User: How can a nanobody grip a surface that mixes oily and charged side chains? The target is a YraN family protein from Bdellovibrionales.

Target sequence: MIFLLQKNNWVLEFQRFKTVVAEVDLIFSKDDRIFLIEVKKLNDDWRAFQRVGRNQYFSLQKNLVYLSTRLPAFRFESFVCWVDRLNRISFVRVD

Starting nanobody: DVQLQASGGGSVQAGGSLRLSCVASQNISTIFSIGWYRQVPGSQRERVALIMADGIDYAGSVEGRFTISRDNAKNSIYLQMNNLKPEDSAVYYCRALYRGRYWGQGTQVTVSS

Folding the sequences together gives this model.
Amino acid sequence: MIFLLQKNNWVLEFQRFKTVVAEVDLIFSKDDRIFLIEVKKLNDDWRAFQRVGRNQYFSLQKNLVYLSTRLPAFRFESFVCWVDRLNRISFVRVD
Amino acid sequence: DVQLQASGGGSVQAGGSLRLSCVASQNISTIFSIGWYRQVPGSQRERVALIMADGIDYAGSVEGRFTISRDNAKNSIYLQMNNLKPEDSAVYYCRALYRGRYWGQGTQVTVSS
């Protein structure tokens, strides 16, 4: 996953980044965009996509607000990245 | 805007040490993230070590060998590089995230075997 994003000019900014409000698994940037990414493992059929858990949604939203206030020149987006047993990935945007 | 002035590069034998310095024109205690990237010709800049509000992040290839620190009174950060290897040879850049993305000029580090 990290290699594929970097191959497309995404810059890995942080891993397991702790703020005063919550932890973020991965933060990437590209130009003026900053991506907050939470990584989850899928142990079952990928067609049974789960909704984003309440705790992960809450953590992502806390950091979205916190970081966007401190970095106003950037546009923030948040995602949950699902990784299955075959290392196939899918991104789900979380508004 | 943030202006960044990096220094301290040079040539050293493998196993040696160097210390890089970066002076910021802004109070670094208000900067979200400040730290070091490096670039080998033909490659993208890669993260080396970053300081953010509540933590320090190292690239795996340098963890245990490099130490980033800051002196808020001098608006400066430092990179202590120990047990240097030839693969650490690169141009090192200081970078800040503060309202935007800001880069200093590069300083060359060359490690000979």

Model: It must cover the oily groups while giving buried polar ones a partner. Initially, the binder's Phe32, Ser33, Leu50 and Met52 gather around target Phe14, while its Arg95 and Arg101 pair with target Glu13. All structures and outcomes here are computed, and none is confirmed by experiment. Numbering is sequential along each chain, not by an antibody scheme.

User: Take alanine in place of Ser33, threonine in place of Tyr98 and aspartate in place of Arg101. Besides its salt bridge, Arg101 hydrogen-bonds to target Ser29; Tyr98 has no steady partner. Would this hurt the grip?

Model: Yes, predicted binding weakens, and no reliable pose emerges. Losing the salt bridge may contribute, but three simultaneous mutations obscure the cause.

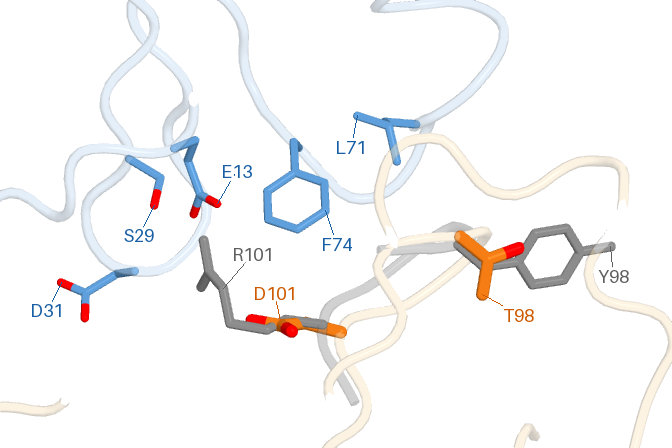
Aspartate at 101 and threonine at 98, overlaid on the earlier pose near target Glu13 and Ser29, with old side chains gray, new ones orange and target residues blue. These views use one predicted model apiece and draw its polar contacts as dashes; the text counts only contacts that most of the models share.

User: Try glycine in place of Asp54, which hydrogen-bonds to target Val20's backbone, and glutamine in place of Gly55, which has no steady contact. Stronger, weaker or unchanged?

Model: Stronger, by prediction, making this the running best. The pose shifts: Gln55 lies against target Phe14, Phe17 and Lys18 and hydrogen-bonds to Lys18's backbone, while binder Ala53 reaches Phe17. Gly54 loses the old bond, but its flexibility may help seat the glutamine.

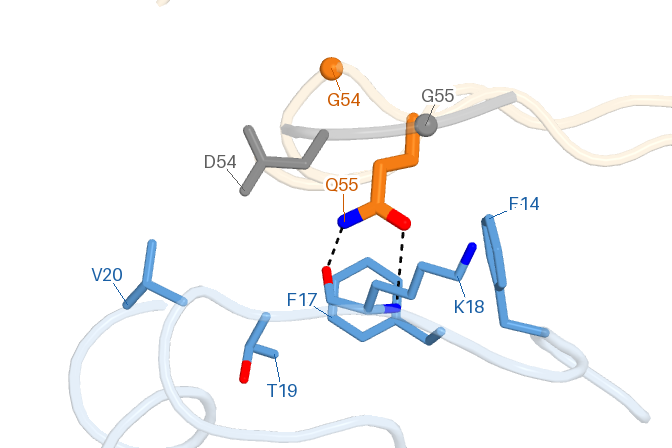
Glutamine at 55 and glycine at 54, with target Phe14, Phe17, Lys18 and Val20.

User: Are phenylalanine in place of Tyr98 and arginine in place of Gly100 worth keeping? Tyr98 grazes target Arg70 and Leu71; Gly100 grazes Ala73 and Phe74.

Model: No, predicted binding declines, with no dependable pose. Such light contacts explain little, though CDR3 may need glycine's flexibility.

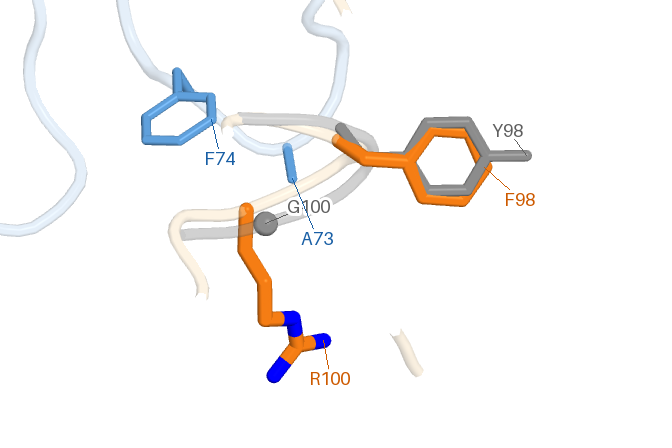
Phenylalanine at 98 and arginine at 100, overlaid on the earlier pose near target Ala73 and Phe74.

User: Would leucine in place of both Met52 and Gln55 hurt? Both touch target Phe14 and Phe17, and Gln55 bonds to Lys18.

Model: Yes, modelled binding weakens and the pose becomes uncertain. Leucine cannot make glutamine's hydrogen bond, and its branching may fit worse than methionine.

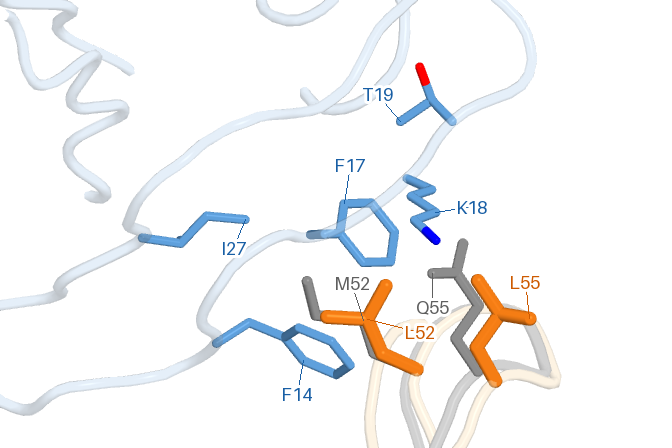
Leucines at 52 and 55, overlaid on the earlier pose near target Phe14, Phe17 and Lys18.

User: How would you sort aspartate in place of Ala53, methionine in place of Leu97 and glutamate in place of Arg101? Ala53 touches target Phe17, and Leu97 touches Phe74. Arg101 contacts Glu13, Ser29, Asp31 and Phe74.

Model: As a far stronger predicted binder, and the new running best. Asp53 adds a hydrogen bond to target Tyr66, while Met97 and Glu101 rest on Phe74. The binder's Tyr37 and Leu50 now meet Glu13, and its Asp57 bonds to Gln15's backbone. Releasing Arg101's links may let the binder settle better, though no single mutation can take the credit.

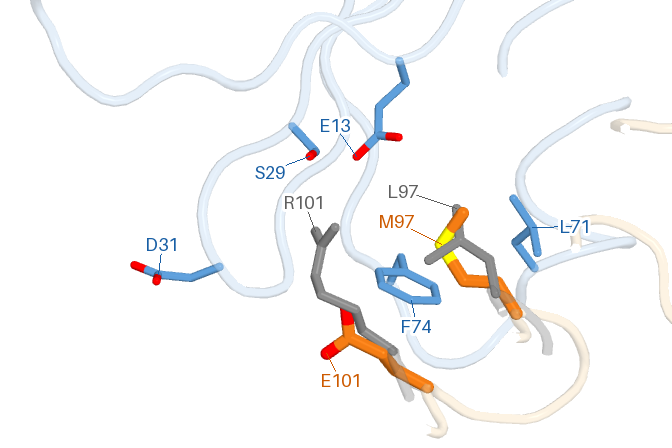
Glutamate at 101 and methionine at 97, with target Glu13, Ser29, Asp31 and Phe74.

User: Is it worth adopting asparagine in place of Asp57 and valine in place of Arg99? Asp57 contacts target Phe14 and Gln15; Arg99 brushes Pro72 and Ala73.

Model: Not especially; predicted binding barely changes, so the running best stays. Both positions keep their contacts, suggesting that neither charge is essential.

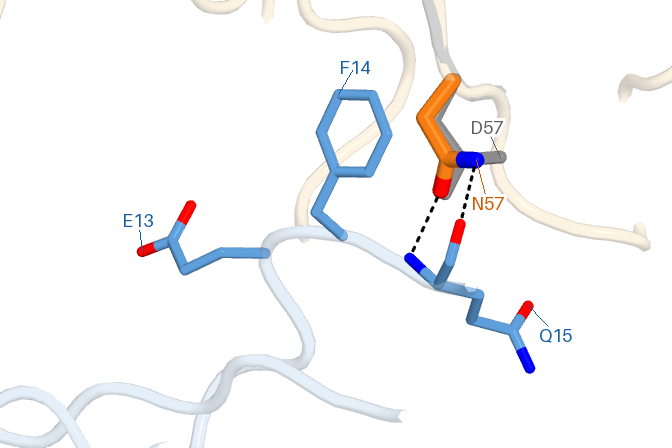
Asparagine at 57, with target Glu13, Phe14 and Gln15.

User: Would tryptophan in place of Phe32 and asparagine in place of Asp53 loosen the hold? Phe32 lies against target Leu67, Arg70 and Leu71; Asp53 contacts Phe17 and Tyr66.

Model: Yes, predicted binding falls sharply, leaving no credible pose. Tryptophan may be too large beside the helix, or position 53 may prefer an acid.

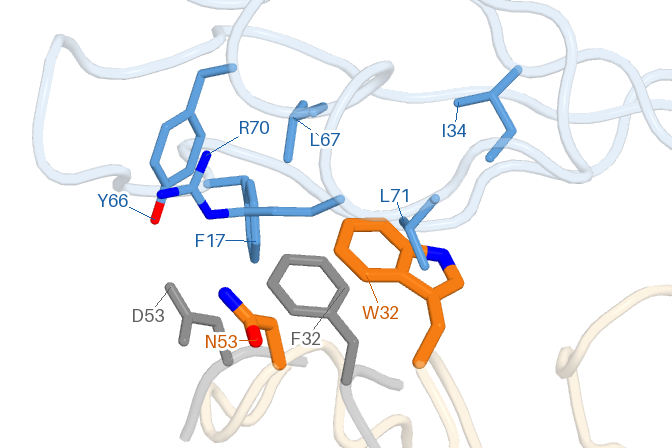
Tryptophan at 32 and asparagine at 53, with target Phe17, Tyr66, Leu67, Arg70 and Leu71.

User: Where do tyrosine in place of Ile56 and glutamate in place of Asp57 fall? Ile56 skims target Phe14, while Asp57 holds Phe14 and Gln15.

Model: Far weaker in the prediction, without a trustworthy pose. Either larger side chain could disturb how CDR2 meets the target's strand.

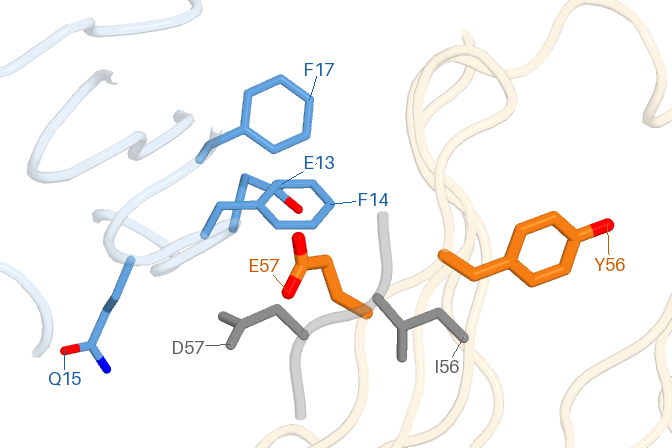
Glutamate at 57 and tyrosine at 56, with target Phe14 and Gln15.

User: Should we keep methionine in place of that same Asp57, plus phenylalanine in place of Met97, which rests on target Phe74?

Model: No, expected binding drops steeply and the placement is unresolved. Methionine gives up the polar group that bonds to Gln15, and a rigid ring may crowd Phe74.

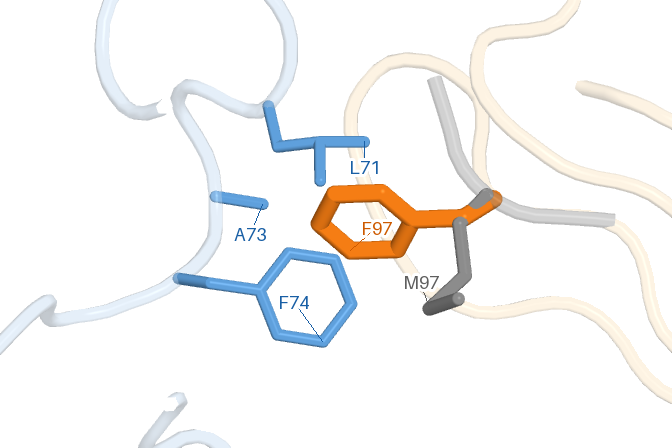
Phenylalanine at 97, overlaid on the earlier pose near target Leu71, Ala73 and Phe74.

User: Would phenylalanine in place of Leu50 and asparagine in place of Tyr98 do harm? Leu50 touches target Glu13; Tyr98 brushes Arg70, Leu71 and Pro72.

Model: Yes, modelled binding is much weaker, with no convincing pose. Position 50 may lack room for a ring, although every mutant replacing Tyr98 has also lost ground.

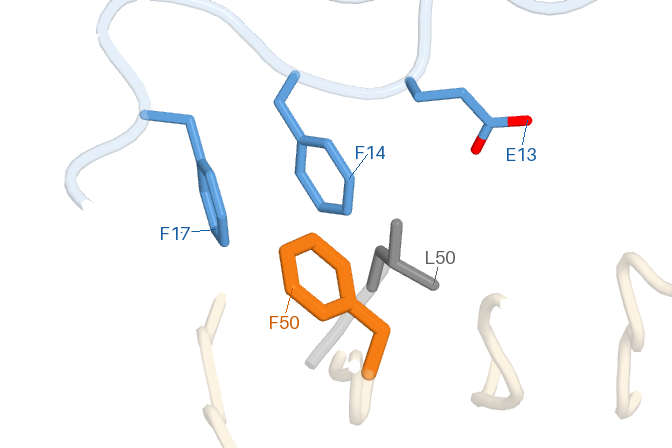
Phenylalanine at 50, with target Glu13, Phe14 and Phe17.

User: Now alanine in place of Ser33, currently without a steady partner, and aspartate in place of Glu101, which touches target Phe74. Stronger, weaker or unchanged?

Model: Stronger, as computed, and this becomes the running best. Ala33 has no steady contact and Asp101 still touches Phe74, so their contacts don't explain the gain. Both appeared in the first mutant, whose decline may therefore reflect Thr98 or the different surrounding sequence.

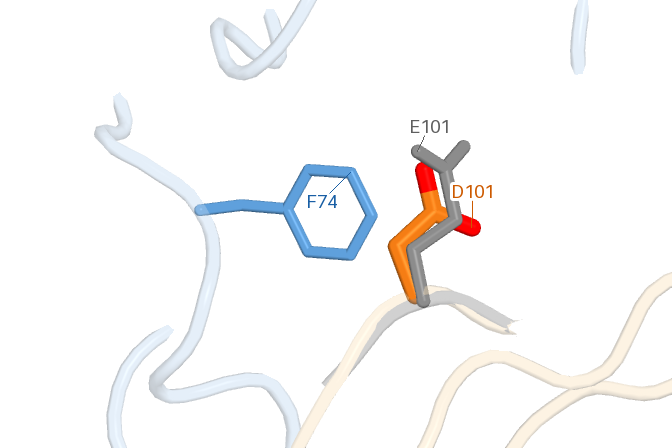
Aspartate at 101, beside target Phe74.

User: Do tyrosine in place of Leu50 and phenylalanine in place of Ile56 earn a place? Leu50 now rests on target Phe14, which Ile56 skims.

Model: No, predicted binding declines greatly and no clear pose forms. Rings at either position have now twice accompanied large losses, hinting at limited space.

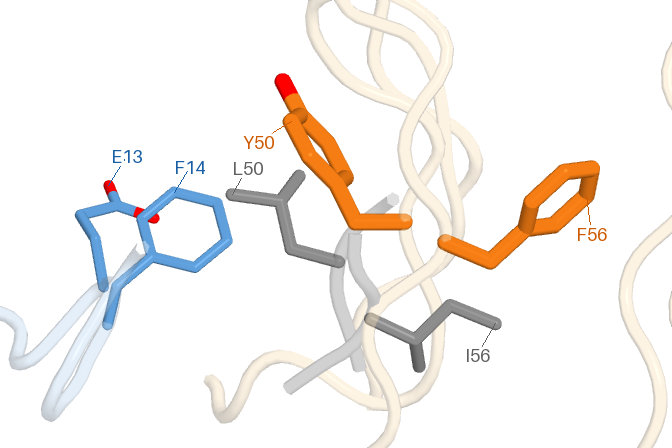
Tyrosine at 50 and phenylalanine at 56, with target Glu13 and Phe14.

User: Would glutamine in place of Phe32 and isoleucine in place of Gln55 hurt? Phe32 covers target Leu67, Arg70 and Leu71; Gln55 contacts Phe14, Phe17 and Lys18.

Model: Yes, the predicted grip weakens greatly. Gln32 keeps only Arg70 and Ile55 only Phe17. Binder Asp53 leaves Phe17, and Asp57 loses its bond to Gln15. Binder Met52 gains Arg70 and Leu71, and Gln44 bonds to Asn9, but these apparently cannot replace the lost oily cover and backbone bonds.

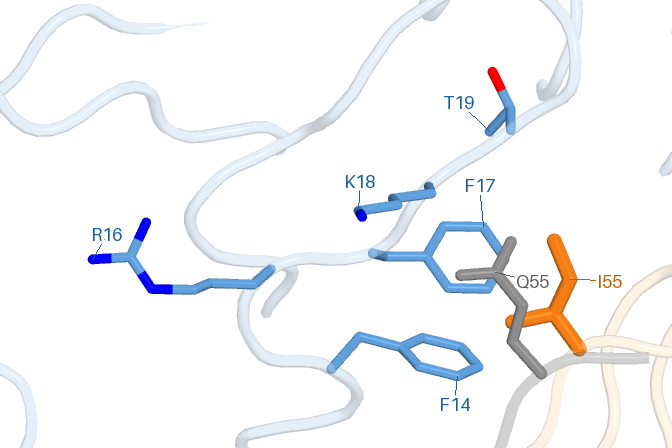
Isoleucine at 55, with target Phe14, Phe17 and Lys18.

User: Classify phenylalanine in place of Met52, aspartate in place of Gly54 and glycine in place of Gln55. Met52 touches target Phe14 and Phe17, Gly54 has no steady partner, and Gln55 has those same three contacts.

Model: A much weaker predicted binder, with no settled pose. This undoes the earlier favorable pair at 54 and 55, and the added ring may also crowd the target's phenylalanines.

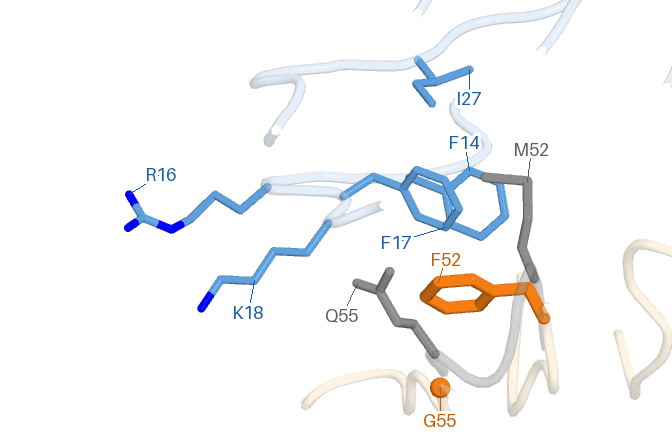
Phenylalanine at 52 and glycine at 55, with target Phe14, Phe17 and Lys18.

User: Is glutamate in place of both Asp53 and Asp57 worth having? They hydrogen-bond to target Tyr66 and Gln15, respectively.

Model: Not especially; modelled binding is about level, so the running best stands. Both bonds survive and Glu53 also leans on Tyr66, while binder Arg47 stops nestling against Glu13. This tolerance of Glu57 points to Tyr56 as the likelier problem earlier.

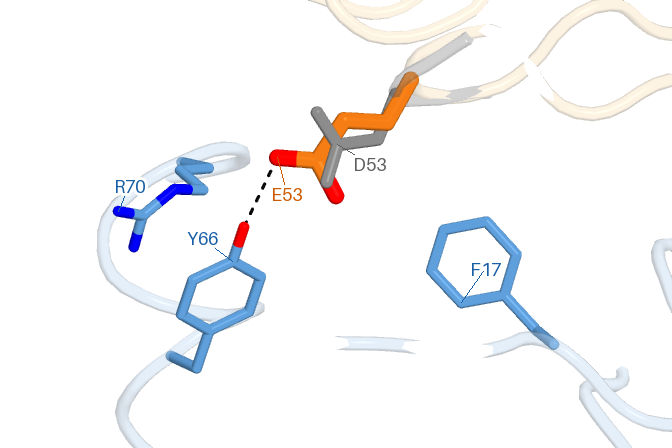
Glutamate at 53, with target Phe17, Tyr66 and Arg70.

User: Would tyrosine in place of Phe32, on the target's helix, and proline in place of Arg99, grazing Pro72 and Ala73, hurt?

Model: No, binding is predicted to hold steady, and the running best remains. Tyr32 keeps the helix contacts and adds Phe17, while Pro99 stays peripheral. Binder Tyr98 gains Pro72, but Asp53 loses its bond to Tyr66, perhaps offsetting the gains.

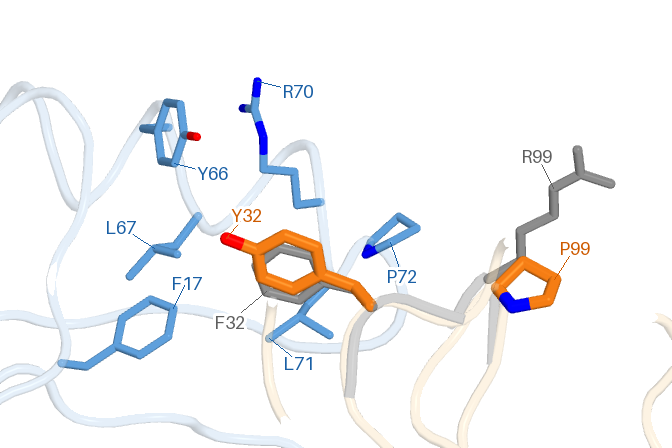
Tyrosine at 32 and proline at 99, with target Phe17, Tyr66, Leu71 and Pro72.

User: Which design is best overall?

Model: The one carrying Ala33, Asp53, Gly54, Gln55, Met97 and Asp101. It has a confidently modelled interface and is predicted to bind far better than the start.

Final sequence: DVQLQASGGGSVQAGGSLRLSCVASQNISTIFAIGWYRQVPGSQRERVALIMDGQIDYAGSVEGRFTISRDNAKNSIYLQMNNLKPEDSAVYYCRAMYRGDYWGQGTQVTVSS

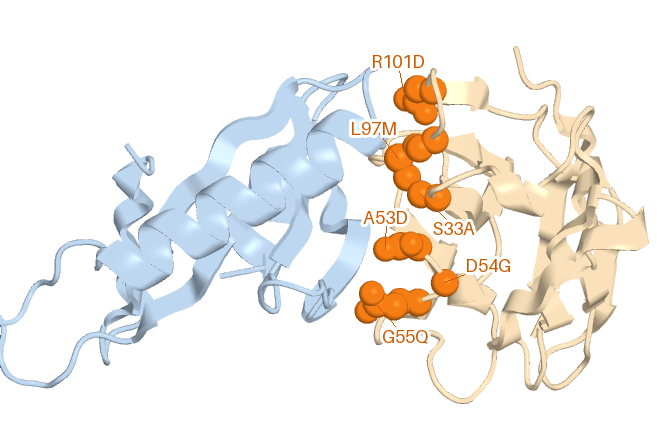
The final complex, with the target pale blue, the binder pale orange and side chains that differ from the start as orange spheres.

User: What does this target want from a binder?

Model: The predictions favor moderately sized oily side chains framed by hydrogen bonds. Binder Leu50 and Met52 cover target Phe14, with Met52 also reaching Phe17. Phenylalanine or tyrosine at 32 covers the helix, and Met97 and Asp101 meet Phe74.

On the polar side, they favor Gln55, beside Gly54, for target Lys18's backbone, an acid at 53 near Tyr66, and aspartate, asparagine or glutamate at 57 for Gln15's backbone. Binder Tyr37, Arg47 and Arg95 engage Glu13, and Gln44 meets Asn9, though these were never varied. Position 99 seems permissive.

They disfavor rings at 50, 52, 56 and 97, tryptophan or glutamine at 32, oily replacements at 55 and 57, and replacing Tyr98. Each was tried alongside other mutations, so these cautions remain inferences.